Mutational analysis of a nanobody designed against a DUF1850 domain-containing protein

Target, a DUF1850 domain-containing protein from Pseudomonadota (possibly a single domain): MSACLMIGGVALGLAAGTFELEWTHSVEKIGWRESWRVEDGALHLDEARVRGSGAGMEPGPEARLQNGWWVWAPGLSIPALDLAASGATGAGWRLCADGNCREIGTDPGKAIHLTPC

Starting nanobody: QVQLQESGGGLVQAGGSLRLSCTTSGFTSSIRIISWFRQAPGEEREFVGAILPGIDLTYYADSVKGRFTISRDNAKNTFYLQMNSLKTEDTAVYYCAADALDFLSGGTYRLYDYWGQGTQVTVSS

Structure prediction before any mutation:
């Protein structure tokens, strides 16, 4: 399935219709990964993962650990996504699609707007 | 948008227990992380612990691990910080904060843009 994603005004073709967001939460130092699907004019969050590397992590009864990640299916659908542009508080975001990754939002500024195109 | 309000602070003797509440409202299904921070006078804000509501995964700063427990009540949109074996060093204003999507403006990830006003915890010897 192919789709198109606007990233801060720049179009990106998605051969598989999906992209992943990766970031490390600057305060908690936990790695995050989300798998998004672009379909029917919306963004769908199909899967979320957090790195299970830290001492003192206590999962709830429904959490699943797979290959060092706690994994779940949020099921969220939204028309657009804004990523906070980092400055003093953290690194930006890594967006990966079709085997290619880029860093976005690494400079202070307005949020990076993601929409289907 | 998400709104947060802490309650449950007060005066307690060392070795005692206290439970703080963080009541959330608004688009609470968009909350990715609820975290507790504390700040003593003249010090920087310190991370205490966090819960990921999607899977109830919790984790804590070393200074409170084993003494503090974070939990939630889904029916009340409320998150709790249970503080046991309190020490005078735990005296601080305690804040809850959220990392959430802002659905009304098209879904926005924000790094702890939503904060409560804080609740004072005082531990006397």
């Amino acid at each position: 399935m192919s789709a198109c994603l606007m990233i801060g005004g720049v179009a990106l073709g998605l051969a598989a219709g999906t992209f992943e967001l990766e970031w490390t939460h600057s305060v908690e130092k936990i790695g995050w990964r989300e798998s998004w699907r672009v379909e029917d004019g919306a963004l769908h969050l199909d899967e979320a993962r957090v790195r299970g590397s830290g001492a003192g992590m206590e999962p709830g009864p429904e959490a699943r650990l797979q290959n060092g990640w706690w994994v779940w299916a949020p099921g969220l659908s939204i028309p657009a996504l804004d990523l906070a542009a980092s400055g003093a508080t953290g690194a930006g975001w890594r967006l990966c699609a079709d085997g290619n990754c880029r860093e976005i939002g690494t400079d202070p500024g307005k949020a990076i707007h993601l929409t289907p195109c | 948008q998400v709104q947060l309000q802490e309650s449950g602070g007060g005066l307690v003797q060392a070795g005692g227990s206290l439970r703080l509440s963080c009541t959330t409202s608004g688009f609470t299904s968009s909350i990715r992380i609820i975290s507790w921070f504390r700040q003593a006078p003249g010090e920087e804000r310190e991370f205490v612990g966090a819960i990921l509501p999607g899977i109830d995964l919790t984790y804590y700063a070393d200074s409170v691990k084993g003494r503090f427990t974070i939990s939630r009540d889904n029916a009340k949109n409320t998150f709790y910080l249970q503080m046991n074996s309190l020490k005078t060093e735990d005296t601080a204003v305690y804040y809850c904060a959220a990392d959430a999507l802002d659905f009304l403006s098209g879904g926005t990830y924000r790094l702890y843009d939503y904060w409560g006003q804080g609740t004072q915890v005082t531990v006397s010897s």

The site combines a target loop bearing H25, V27 and E28, strand residues including W32, E34, V50 and W72, a second loop around M57–G60, and a stretch from L76 to D82. CDR1 lies against target H25, W32 and E34, CDR2 forms backbone hydrogen bonds with the second loop, and CDR3 reaches the L76–D82 stretch. All structures and binding outcomes here are computational predictions, and none comes from an experiment. Numbering is sequential along each chain, not by an antibody scheme, and residues belong to the nanobody unless assigned to the target.

1. D56S/L57M alters CDR2 of the starting design, where D56 makes a backbone hydrogen bond with target G60 and L57 rests against target M57, P59 and W70. The pair is computed to be favorable and becomes the current lead. Nanobody M57 keeps the same partners, S56 only grazes the loop, and K65 loses contact with target G56. Flexible methionine may fit this nonpolar patch better, or removing a negative charge near target E58 may help.

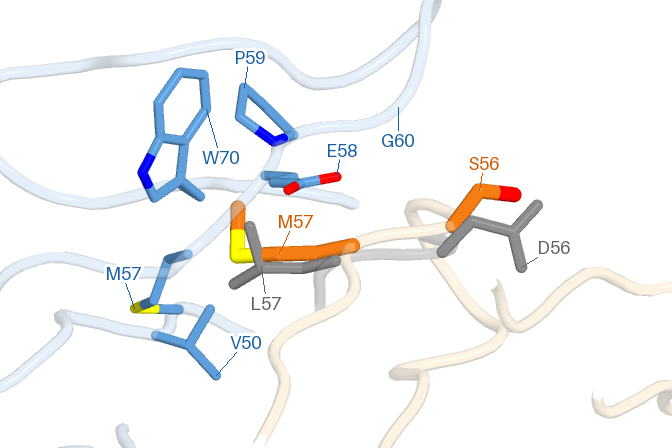
L57M and D56S near target M57, P59, G60 and W70, with old side chains gray, new ones orange and target residues blue. These views use one predicted model apiece and draw its polar contacts as dashes; the discussion ignores those that don't recur across predictions.

2. S56K/F103W replaces a serine that skims target E58–G60 and a CDR3 phenylalanine lying against target P79 and A80. This mutant is computed to be unfavorable. It cannot be placed reliably on the target, so contacts do not show whether the added bulk or the charge is responsible.

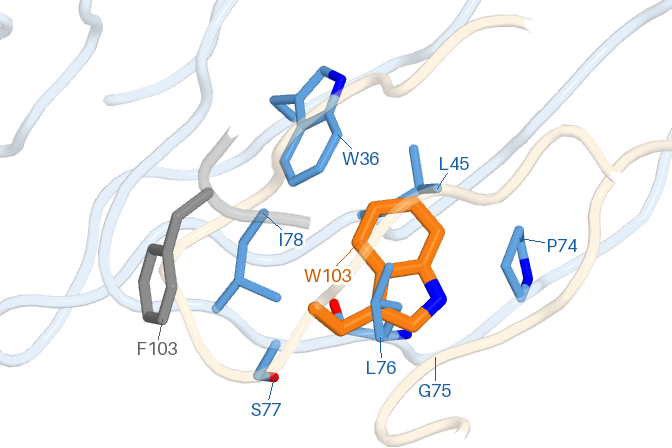
F103W, superimposed on the earlier design's pose, with target W36, L45, L76 and I78.

3. M57P/S105D changes the methionine that meets target M57, P59 and W70, along with a serine lightly touching target D82. The computed effect is strongly unfavorable, and the binding geometry is uncertain. Proline may distort the CDR2 backbone where it pairs with the target, and aspartate may repel target D82.

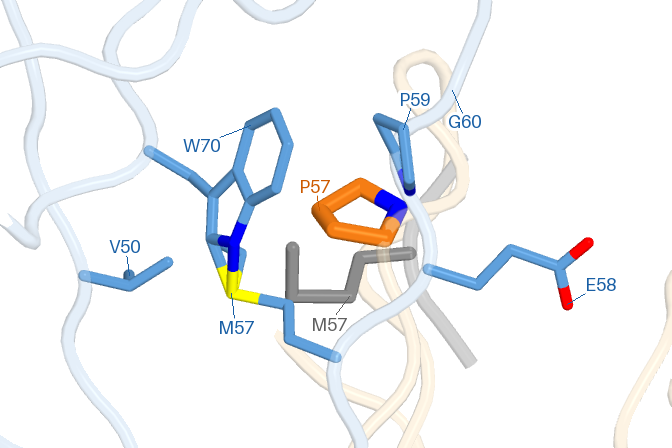
M57P beside target M57, E58, P59 and W70.

4. In I33L/S56N, the original isoleucine contacts target H25 and W32, and the serine borders target E58–G60. The combination is computed to be unfavorable. The nanobody shifts, leaving both new residues in marginal contact, and F47 loses target V27 while L111 gains target W93. Leucine's different branching may fit less well against the two rings, although its effect is not isolated.

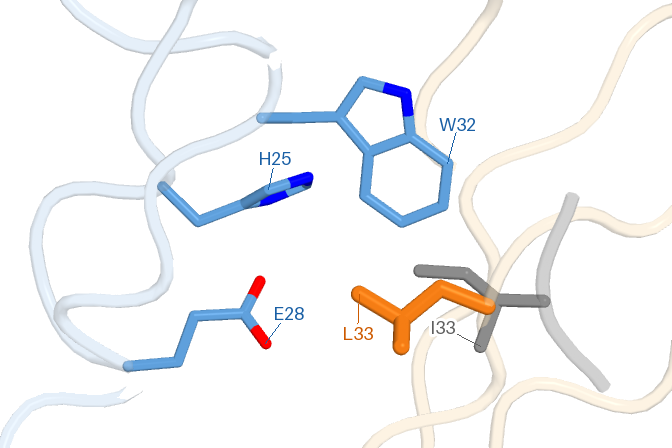
I33L with target H25, E28 and W32.

5. G54V/I55M affects a glycine at the edge of target W72 and an isoleucine that contacts target A63 and W72 while bonding to the backbone of target G60. Together they are computed to be highly unfavorable. No dependable complex emerges, but valine could restrict a CDR2 turn that positions the backbone for pairing.

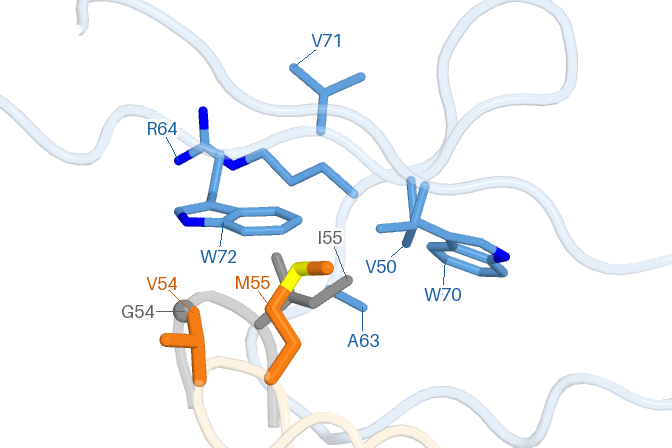
I55M and G54V near target A63, W70 and W72.

6. G54I/L104M replaces two residues in faint contact with target W72 and D82, respectively. The result is computed to be unfavorable. In a shifted complex, I54 brushes target E62 and W72, M104 has no persistent partner, and Y59 gains target G52. Isoleucine, like valine, branches close to the backbone and may strain the turn.

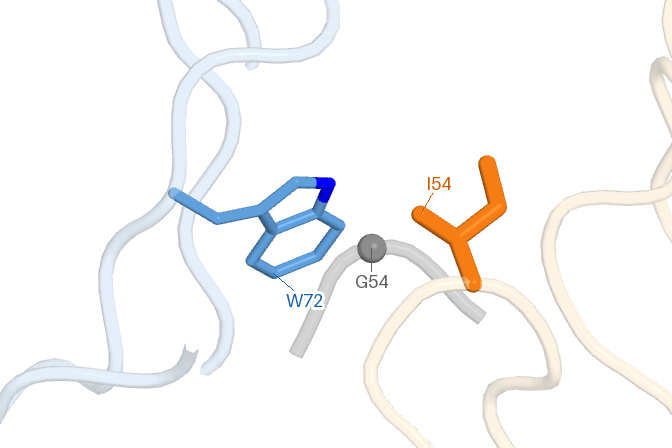
G54I next to target W72.

7. S35Y/Y59T exchanges a serine hydrogen-bonded to target E28 and a tyrosine resting on target E28 and M57. This pair is computed to be unfavorable, with no trustworthy placement. Both mutations plausibly disturb the surroundings of target E28, one by crowding a small hydrogen-bonding site and the other by removing an aromatic surface.

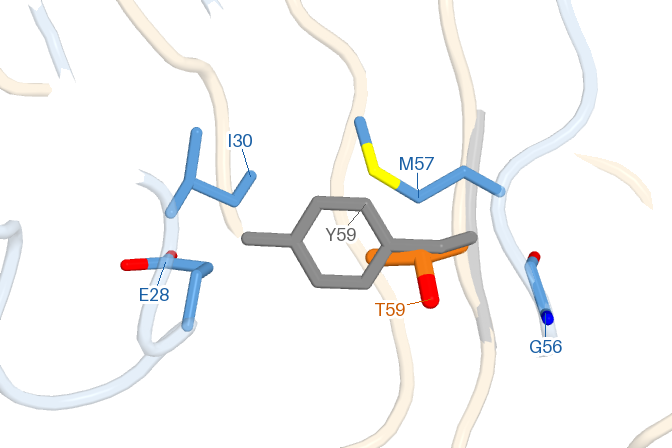
Y59T, overlaid on the earlier design's pose, with target E28, I30, G56 and M57.

8. S29F/G54E involves residues that only graze target L76 and W72, respectively. It is computed to be about neutral, and the current lead is retained. The nanobody shifts: E54 lies against target W72, F29 finds no stable partner, F103 and Y109 gain target L76 and L83, and R32 loses target W23. Gains and losses may cancel, and position 54 evidently accepts a residue other than glycine in this context.

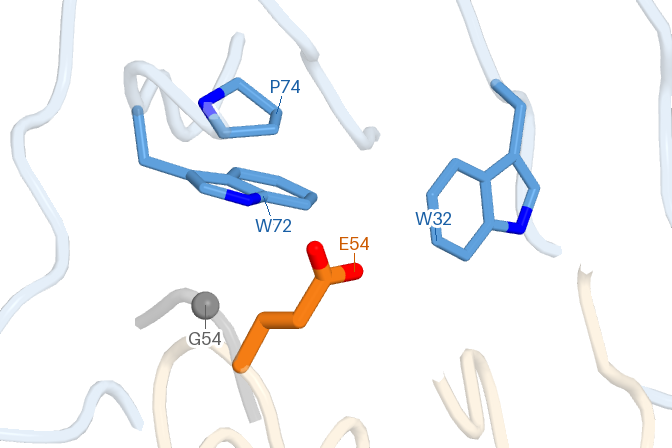
G54E with target W32, W72 and P74.

9. S56R/L104Y enlarges two residues with marginal contacts, the first to target E58–G60 and the second to target D82. The change is computed to be unfavorable. R56 nevertheless meets target P61 and forms a salt bridge with target E62, while Y104 stays peripheral. These contacts do not explain the result, though a surface salt bridge often fails to repay the cost of desolvating and ordering its partners.

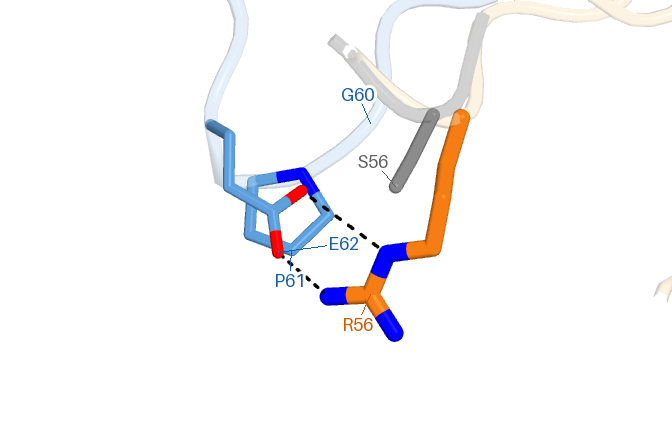
S56R beside target G60, P61 and E62.

10. L52G/G106L removes a side chain seated on target W32 and V50 and adds one at a CDR3 position without lasting target contact. The mutant is computed to be strongly unfavorable, and its orientation is unresolved. Loss of hydrophobic packing at position 52 is a likely cause, although leucine at 106 could also disturb CDR3.

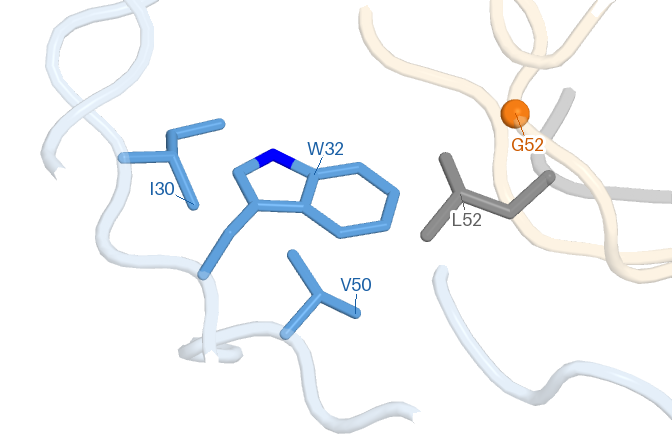
L52G with target I30, W32 and V50.

11. S56N/F103I changes the serine beside target E58–G60 and the phenylalanine on target P79 and A80. A large unfavorable effect is computed, without a reliable model of the complex. S56N also occurs in mutant 4, where the penalty is smaller, suggesting that F103I is less well tolerated than I33L alongside it.

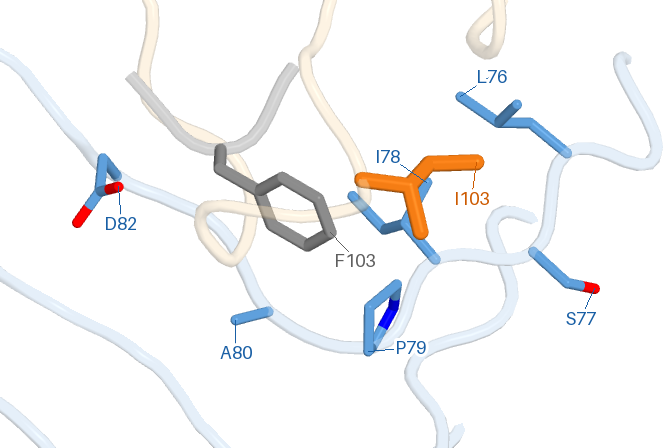
F103I, placed on the earlier design's pose, with target I78, P79, A80 and D82.

12. L52I/R110E alters the leucine on target W32 and V50 and an arginine that just reaches target A84. The pair is computed to be favorable and joins D56S/L57M in the current lead. I52 keeps both partners and adds target W72, whereas E110 remains peripheral. A closer fit to the aromatic patch is plausible, but the charge reversal may also contribute.

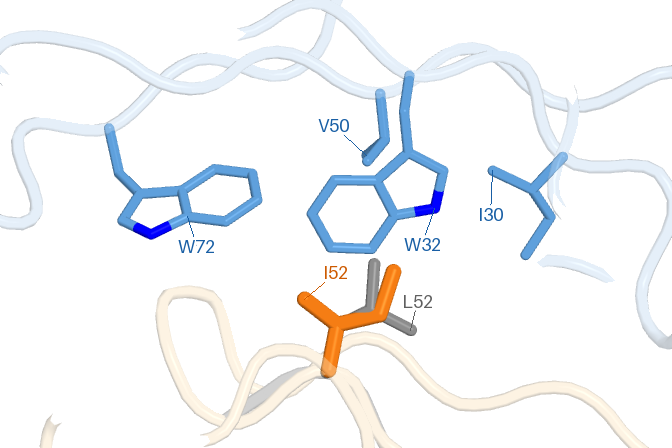
L52I among target W32, V50 and W72.

13. L101F/G107D replaces a leucine against target W36 and L76 and a glycine skirting target K110 and A111. Predicted binding is essentially unchanged, so neither mutation is kept. The complex rearranges, with F101 contacting target E34, L45 and L76 and D107 hydrogen-bonding to target S86. The new interactions appear to replace the old ones without net benefit.

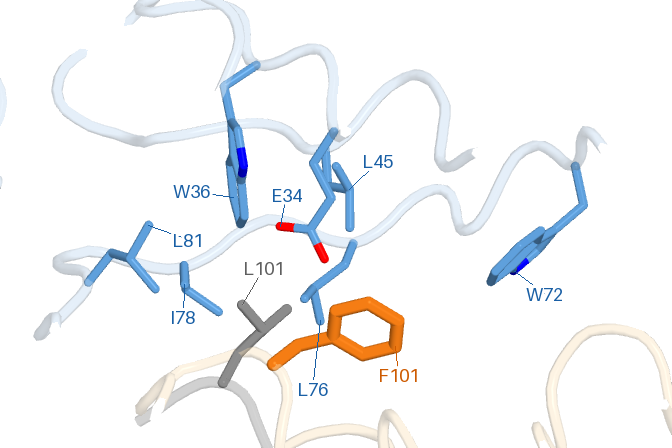
L101F with target E34, W36, L45 and L76.

14. In R32I/M57Y, the original arginine lies against target W23 and W32 and forms a salt bridge with target E34, while the methionine contacts target M57, P59 and W70. The outcome is computed to be highly unfavorable. I32 only brushes target W32 and L76. Y57 meets target V50 and P59 and bonds to the backbone of target G52 and G54, but S56 and T58 lose the backbone bonds they make to target G60 and E58 in the current lead. Losing these and the salt bridge probably outweighs the new contacts, including those gained by I55 and K65.

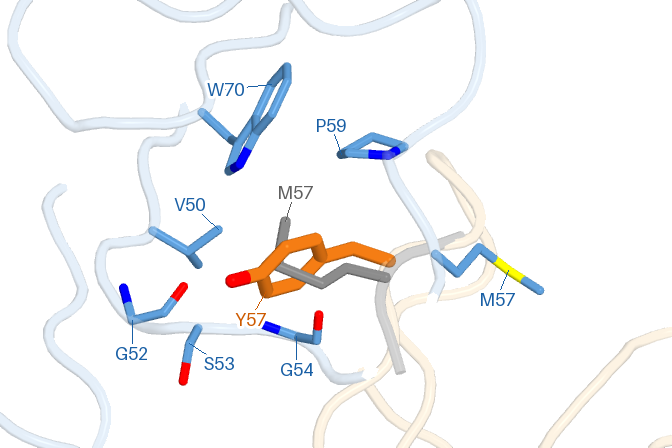
M57Y near target V50, G52, G54 and P59.

15. R32V/S56Y replaces the same arginine, the partner of target W23, W32 and E34, and the serine whose backbone bonds to target G60. This mutant is computed to be strongly unfavorable. V32 retains only target W32, although Y56 preserves the backbone bond and T108 and Y109 gain contacts. Together with mutant 14, this suggests that a short nonpolar residue cannot replace arginine's combination of reach and charge, though neither mutant changes R32 alone.

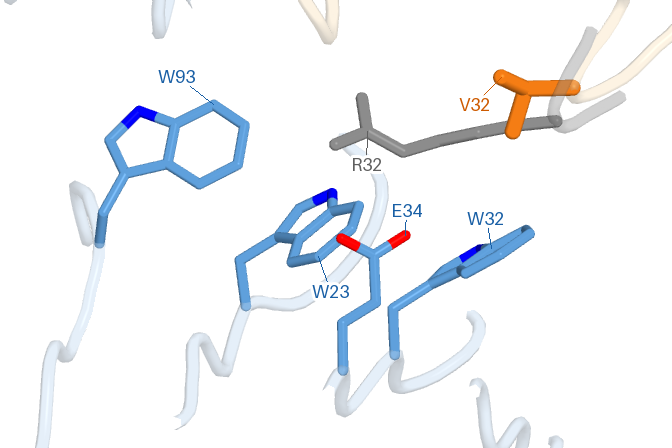
R32V with target W23, W32 and E34.

16. Y59R/Y112A substitutes two tyrosines: Y59 contacts target E28 and G56, and Y112 rests on target H25 and hydrogen-bonds to target E28. Their replacement is computed to be unfavorable. R59 keeps both partners and adds target M57, whereas A112 makes no lasting contact. The missing ring and hydroxyl of Y112 are therefore the likelier cause.

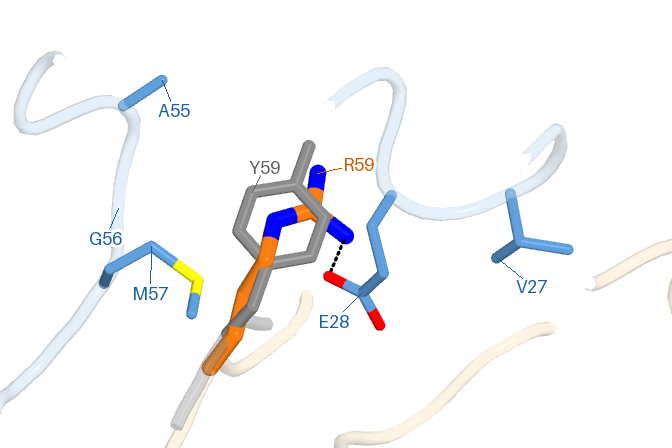
Y59R beside target E28, G56 and M57.

17. D102G/F103G removes adjacent CDR3 side chains, an aspartate with no stable target partner and a phenylalanine touching target A80. The double mutation is computed to be favorable and enters the current lead. G102 makes no persistent contact and G103 only grazes target D82, but L104 now settles against target L83 and A84. The glycines may let the loop adopt a shape that seats neighboring residues better.

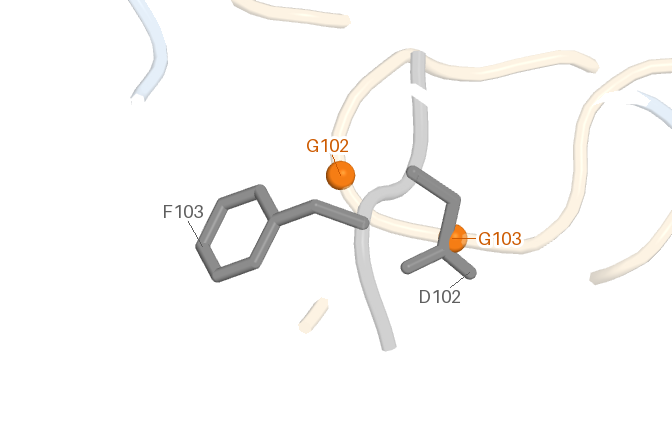
F103G and D102G, with the earlier nanobody overlaid on the new pose and no target residue near enough to draw.

The best design overall carries L52I/D56S/L57M/D102G/F103G/R110E. It is computed to be far more favorable than the starting nanobody, and its interface is predicted with confidence.

Final nanobody: QVQLQESGGGLVQAGGSLRLSCTTSGFTSSIRIISWFRQAPGEEREFVGAIIPGISMTYYADSVKGRFTISRDNAKNTFYLQMNSLKTEDTAVYYCAADALGGLSGGTYELYDYWGQGTQVTVSS

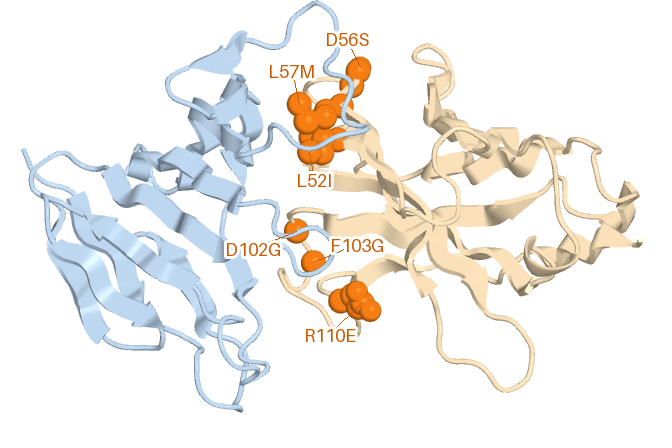
The final complex, with the target pale blue, the nanobody pale orange and side chains that differ from the start as orange spheres.

For this target, the predictions favor a long, positively charged residue at nanobody position 32, where arginine spans target W23 and W32 and pairs with target E34. In CDR2 they favor hydrophobic side chains: I52 on target W32, V50 and W72, I55 on target A63 and W72, and M57 on target M57, P59 and W70. The backbones of I55 and T58 pair with target G60 and E58. I33 and the aromatic F47, Y59 and Y112 surround the target H25–E28 loop. In CDR3, the preferred arrangement places two glycines between L101, which contacts target W36, L76 and I78, and L104, which lies along target D82–A84, with S105 bonding to the backbone of that segment.

Because every mutation is paired with another, individual preferences remain inferences. The predictions disfavor short nonpolar residues at 32, glycine at 52, valine or isoleucine at 54, residues larger than serine at 56, proline or tyrosine at 57, tryptophan or isoleucine at 103, and trimming the tyrosines around target E28. Overall, they favor preserving the R32 salt bridge, hydrophobic fit and backbone pairing over adding peripheral contacts.